# A nanobody against the helices and strand of a PqqD family protein

A phenylalanine sits on one helix of this bacterial PqqD family protein, its ring in the midst of a site made of two helices and a neighboring β-strand. Here a 124-residue nanobody is mutated against that site, with each mutant built on the running best and compared with it. The structures and binding outcomes all come from computation, and none has been measured.

The target sequence is: MAILPMPQTALVLVADVSVIFRSDANGGGVLYHPGSDRAYSVNQLGASIWMLLRKEISSGEIISQMQASLSPDNPPSLREDVEAFLASLVENELAHASE

The starting nanobody is: DVQLVESGGGLVHPGGSLRLSCAASGRTSSIKLMGWFRQAPGKDREFVAAILWSGIMMYYADSVQGRFTISRDNDKNSVYLQMNSLKPEDTAVYYCAARRNFLGVYGERDYDYWGRGTQVTVSS

Numbering runs sequentially along each chain and follows no antibody scheme. At the start, the nanobody's CDR2 loop covers that target phenylalanine, Phe85, and forms backbone hydrogen bonds with the target's Ser41 and Asn43. CDR3 reaches the target's Ala84, Ala87, Glu91 and Arg38. All mutations are in the nanobody.

## CDR2 and the Arg38 edge

What does I56F do in CDR2? It is expected to leave affinity about the same. Ile56 lies against the target's Asn43, Leu45, Asp81 and Phe85. The ring trades side-chain contact with Asn43 for Ile49 and Val82 while keeping the backbone bond to Asn43, so the patch seems to accept either shape. Isoleucine stays.

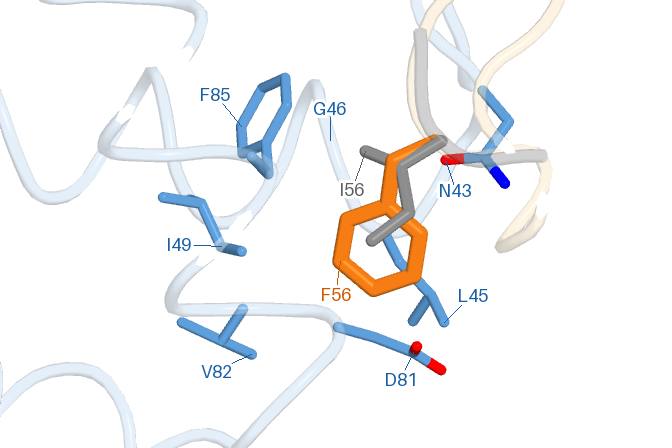
I56F among the target's Asn43, Leu45, Ile49 and Phe85, with the old side chain gray, the new one orange and target residues blue. The close-ups each come from a single predicted structure, whose polar contacts are dashed; the text goes by what most predictions agree on, which may be fewer bonds.

How does Y106Q fare in CDR3? Predicted affinity is essentially unchanged. Tyr106 rests against the target's Arg38, which glutamine only brushes, while the nanobody's Met57 picks up the target's Ser88. A neutral polar residue appears tolerable here, but tyrosine is kept.

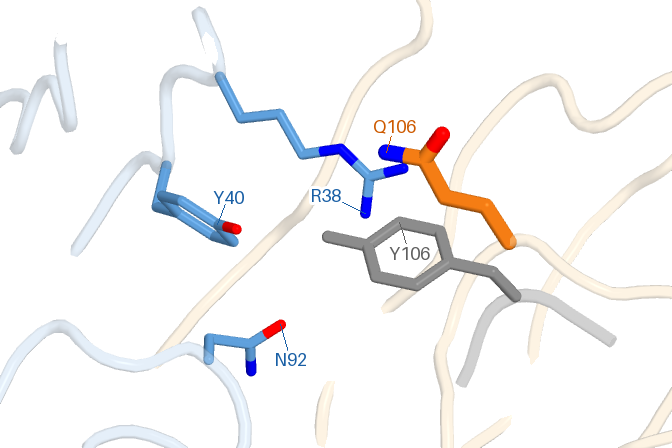
Y106Q beside the target's Arg38 and Tyr40.

And M57S, back in CDR2? This mutation is expected to reduce affinity sharply. Met57 spans the target's Tyr40, Phe85 and Leu89, and with serine the complex can no longer be modelled reliably. A short polar side chain probably leaves that greasy surface uncovered.

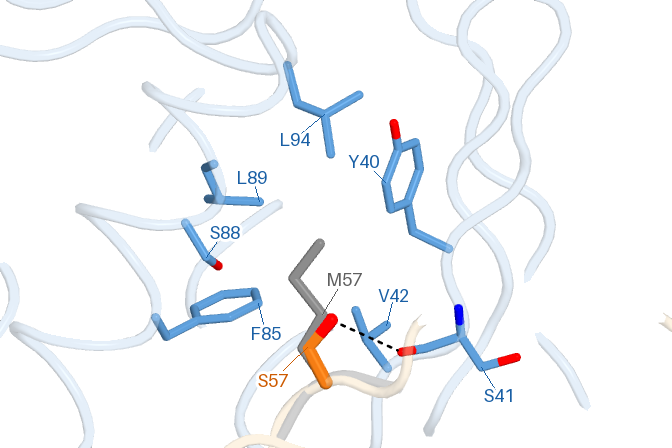
M57S with the target's Tyr40, Phe85 and Leu89.

What happens with S54T? Affinity is expected to fall. Ser54 sits against the target's Asp81, and the threonine mutant has no dependable docked structure. Its extra methyl group may crowd the loop, though there are no contacts to confirm that.

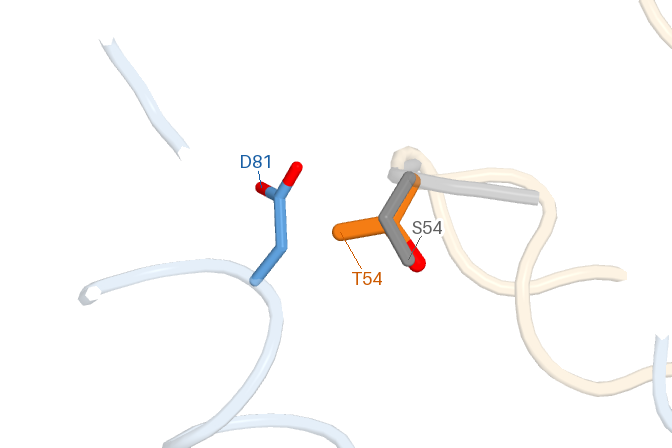
S54T next to the target's Asp81.

What about its neighbor, with G55Y? A large loss of affinity is expected. The backbone of Gly55 hydrogen-bonds to the target's Asn43, whereas the mutant's placement is uncertain. Glycine can take backbone angles that other residues resist, and this turn may depend on them.

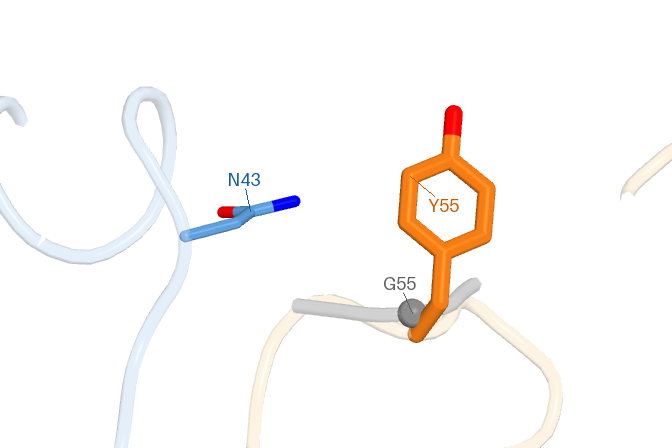
G55Y near the target's Asn43.

## CDR3 and the hydrophobic patches

What does F102L do in CDR3? It is expected to enhance affinity, and becomes the running best. Both phenylalanine and leucine lie on the target's Ala84, so the contacts do not reveal why. The smaller side chain may simply settle more easily against the helix.

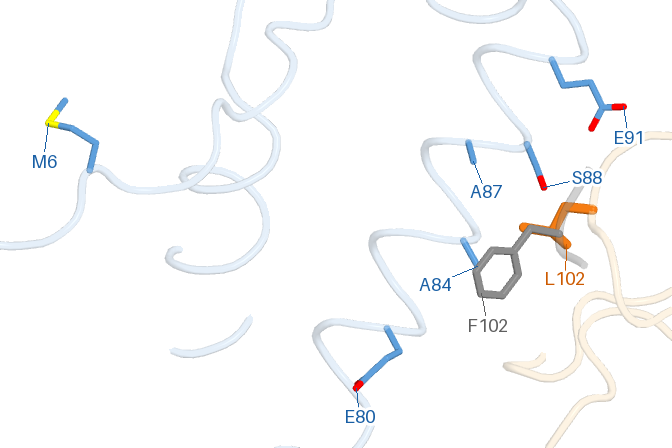
F102L by the target's Ala84, Ala87 and Glu91.

How do I56L and Y106R work as a pair? Together they are expected to reduce affinity. Leu56 keeps the backbone bond to the target's Asn43 and still meets Leu45 and Phe85, but loses side-chain contact with Asn43 and Asp81. Arg106 brings a positive charge close to the target's Arg38. Either the looser fit or the repulsion could be responsible, and neither mutation is kept.

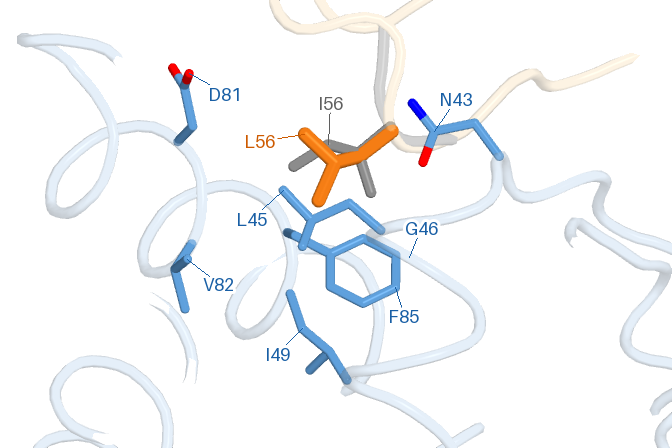
I56L among the target's Asn43, Leu45, Asp81 and Phe85.

What comes of M57F? Expected affinity drops steeply. The ring retains methionine's contacts with the target's Tyr40, Phe85 and Leu89 and adds Val42, Ser88 and Leu94. Those contacts do not account for the loss, though a rigid ring may strain the loop as it stands. Touching more of the target is no guarantee of improvement.

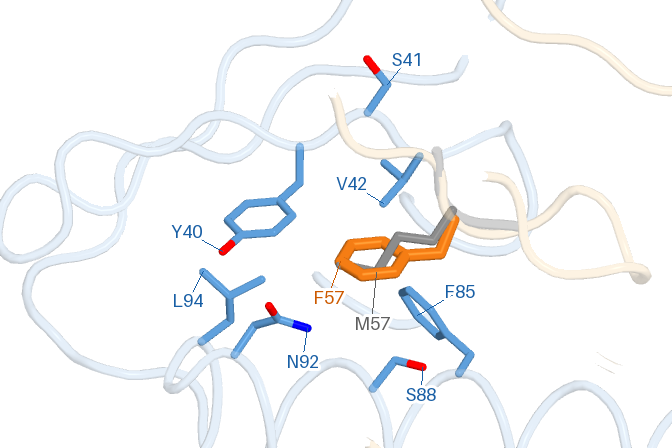
M57F with the target's Tyr40, Val42, Phe85 and Leu94.

And L103S in CDR3? This mutant is expected to enhance affinity, and takes over as the running best. By now Leu103 only grazes the target's Glu91, and serine does the same. No new contact explains the gain, but a small residue may suit this spot better than a large greasy one with little to cover.

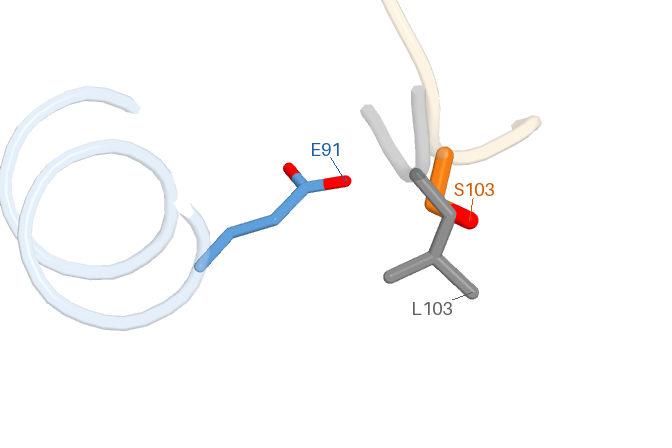
L103S beside the target's Glu91.

What follows from combining I56F with Y106E? The pair is expected to reduce affinity greatly. Phe56 again reaches the target's Ile49 and Val82, and Glu106 forms a salt bridge with the target's Arg38, but the nanobody's Gly104 loses its backbone bond to the target's Glu91. Since I56F alone was neutral on an earlier background, suspicion falls on the glutamate. An exposed salt bridge may not repay the cost of disturbing CDR3.

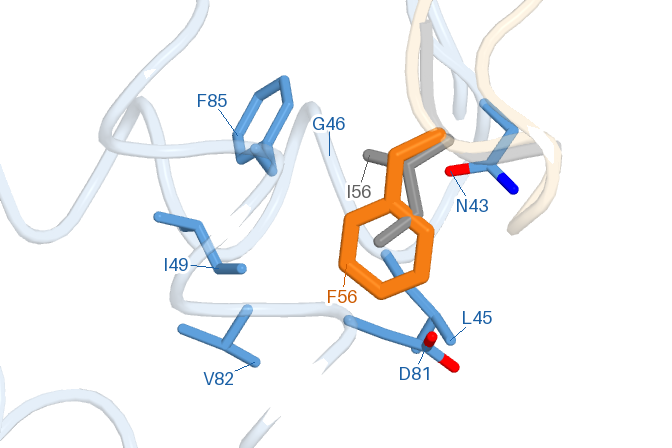
I56F among the target's Leu45, Ile49, Val82 and Phe85.

## Around Ser88, Glu91 and Arg38

What if I56F is paired with L52D in CDR2? A large gain in affinity is expected, and both mutations enter the running best. Leu52 lay against the target's Phe85, whereas Asp52 hydrogen-bonds to its Ser88. Phe56 keeps isoleucine's partners and adds the target's Gly46 and Ile49.

The surrounding loop adjusts too. The nanobody's Trp53, Ser54 and Met57 gain contact with the target's Ala84, Phe85 and Ser88, respectively. Met57 leaves the target's Tyr40, and the nanobody's Tyr59 gives up its bond to Ser88. Aspartate may anchor the loop in a way that suits the ring, but L52D is never tested alone, so the credit belongs to the pair.

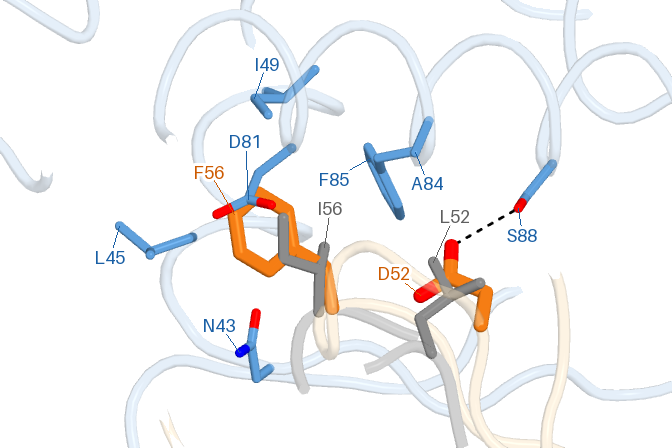
I56F and L52D with the target's Leu45, Ile49, Phe85 and Ser88.

How does S103A compare? It is expected to make little difference to affinity. Ala103 forms a backbone bond to the target's Glu91 as the nanobody's Gly104 loses its own, and the nanobody's Met58 gains contact with the target's Asn43. The serine hydroxyl seems dispensable, which fits the idea that small size is what matters. Serine remains.

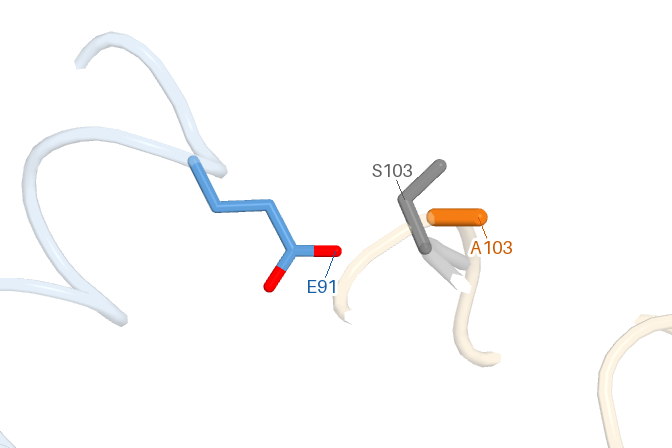
S103A next to the target's Glu91.

What is the effect of Y59F in CDR2? It is expected to reduce affinity. Tyr59 now leans on the target's Tyr40 and hydrogen-bonds to its Asn92. Phenylalanine preserves the ring contact but cannot make that bond, which probably explains the decline. Elsewhere, the Gly104 bond to Glu91 also disappears, while the nanobody's Ser54 and Met58 each extend their contacts.

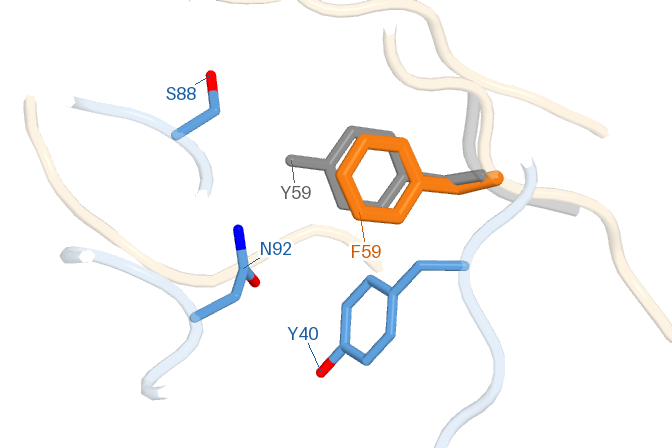
Y59F with the target's Tyr40, Ser88 and Asn92.

And Y106L in CDR3? Lower affinity is expected. Leucine scarcely reaches the target's Arg38, and the target's Glu91 loses both its bond to Gly104 and a salt bridge with the nanobody's Arg99, although Met57 regains Tyr40. Glutamine also drew back from Arg38 without a penalty, so the trouble may be a purely greasy residue at a polar edge, or the shift in CDR3.

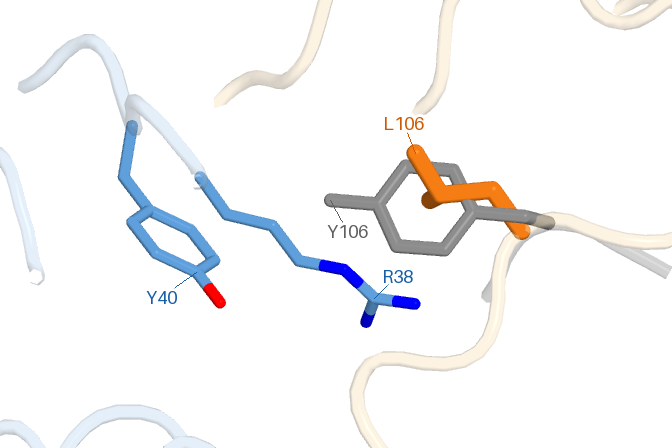
Y106L near the target's Arg38 and Tyr40.

## The CDR2 turn and the target's strand

What do W53S and M57F do together? They are expected to enhance affinity, and both join the running best. Trp53 touched the target's Ala84 and hydrogen-bonded to Glu80, while Ser53 only skims Asp81 and Ala84. Phe57 keeps the target's Phe85, Ser88 and Leu89 and adds Tyr40, Asn92 and Leu94. In CDR3, Tyr106 gains a hydrogen bond to Arg38 and Leu102 reaches Ala87, while Arg99 and Gly104 let go of Glu91.

M57F alone was strongly unfavorable earlier, so context evidently matters. Removing the tryptophan, or the intervening changes at positions 52, 56 and 103, may let the ring seat properly.

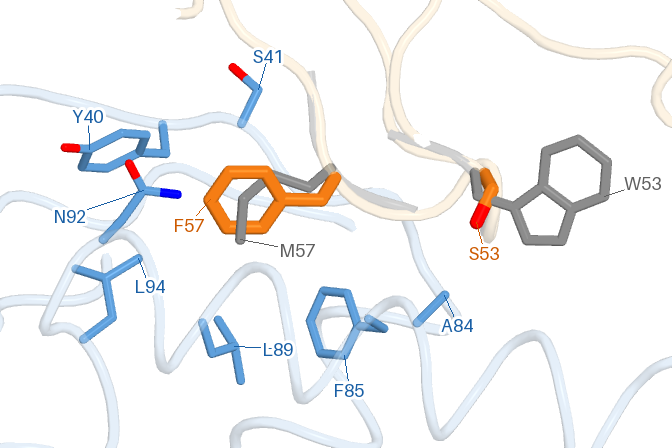
M57F and W53S with the target's Tyr40, Ala84, Phe85, Leu89 and Leu94.

What does G55I do to this loop? It is expected to reduce affinity severely. Glycine supplied a backbone bond to the target's Asn43, and with isoleucine no trustworthy arrangement emerges. As with tyrosine, the turn seems unable to accommodate a bulky side chain.

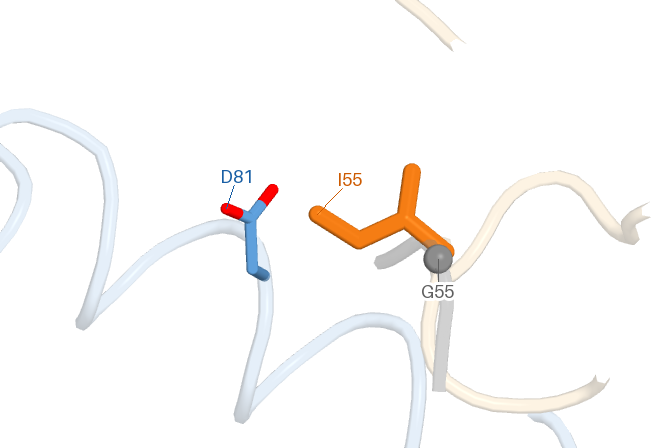
G55I near the target's Asp81.

How do S54G and F57L fare together? The expected result is reduced affinity. Ser54 lay against the target's Asp81 and Phe85, but glycine makes only glancing contact with Asn43 and Asp81. Leu57 retains just Phe85 from the ring's broad footprint. The nanobody's Asp52 loses its bond to Ser88 and Phe56 slips from Asn43 and Ile49, and gains such as a Ser53 bond to Asp81 apparently do not compensate. Either mutation could be loosening the loop.

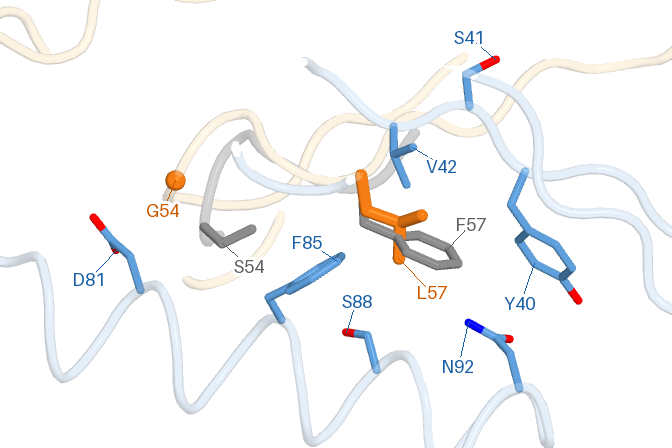
F57L and S54G with the target's Tyr40, Asp81, Phe85 and Asn92.

What about M58Q in CDR2? Affinity is expected to fall substantially. Met58 lies across the target's Ser41, Val42 and Asn43. Glutamine keeps the backbone pairing with Ser41, but its side chain touches only Asn43, and the Asp52 bond to Ser88 is lost as the neighboring rings shift. Methionine's nonpolar side chain may shield the backbone pairing and steady the loop.

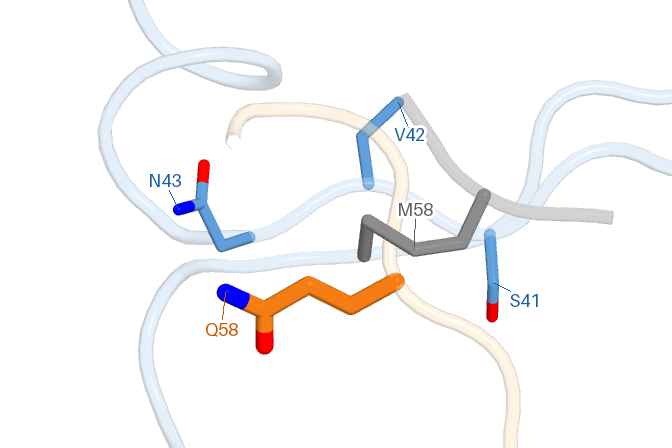
M58Q along the target's Ser41, Val42 and Asn43.

## The assembled interface

The best design overall carries L52D, W53S, I56F, M57F, F102L and L103S. It is expected to have much higher affinity than the starting nanobody, and its interface is modelled with confidence. The framework takes part too, with Tyr60 against the target's Ser41 and Lys76 in a salt bridge with the target's Asp81.

Its sequence is: DVQLVESGGGLVHPGGSLRLSCAASGRTSSIKLMGWFRQAPGKDREFVAAIDSSGFFMYYADSVQGRFTISRDNDKNSVYLQMNSLKPEDTAVYYCAARRNLSGVYGERDYDYWGRGTQVTVSS

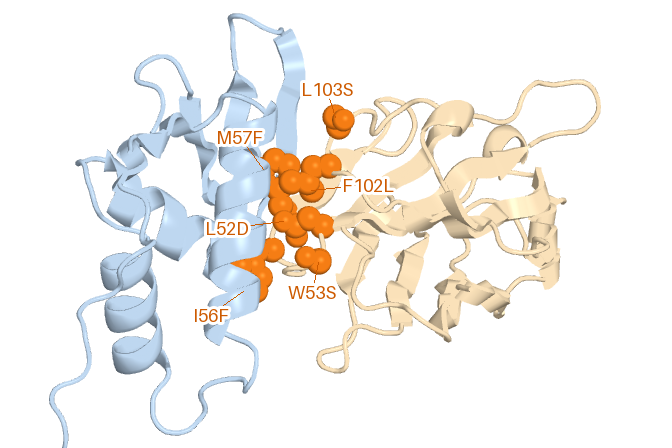
The whole final complex, with the target pale blue, the nanobody pale orange and side chains that differ from the start shown as orange spheres.

## What this target wants from a binder

The predictions favor a CDR2 that pairs its backbone with the target's Ser41 and Asn43 and sets large hydrophobic side chains around the target's Phe85. Binder position 56 covers Leu45 and Ile49, while position 57 covers Tyr40, Leu89 and Leu94. Phenylalanine suits both in the right company: Phe56 pays off alongside Asp52, which bonds to the target's Ser88, and Phe57 only in the later loop with Ser53.

Around that core, they favor serine at 54, glycine at 55, methionine at 58 and a tyrosine at 59 whose hydroxyl can reach the target's Asn92. In CDR3, they prefer leucine at 102, a small residue at 103, and tyrosine at 106 beside the target's Arg38, where glutamine is also tolerated.

The modelled outcomes argue against bulk at 55, threonine at 54, serine at 57, glutamine at 58, phenylalanine at 59 and leucine at 106. Either charge at 106 also looks unpromising, though both were tried only alongside another mutation.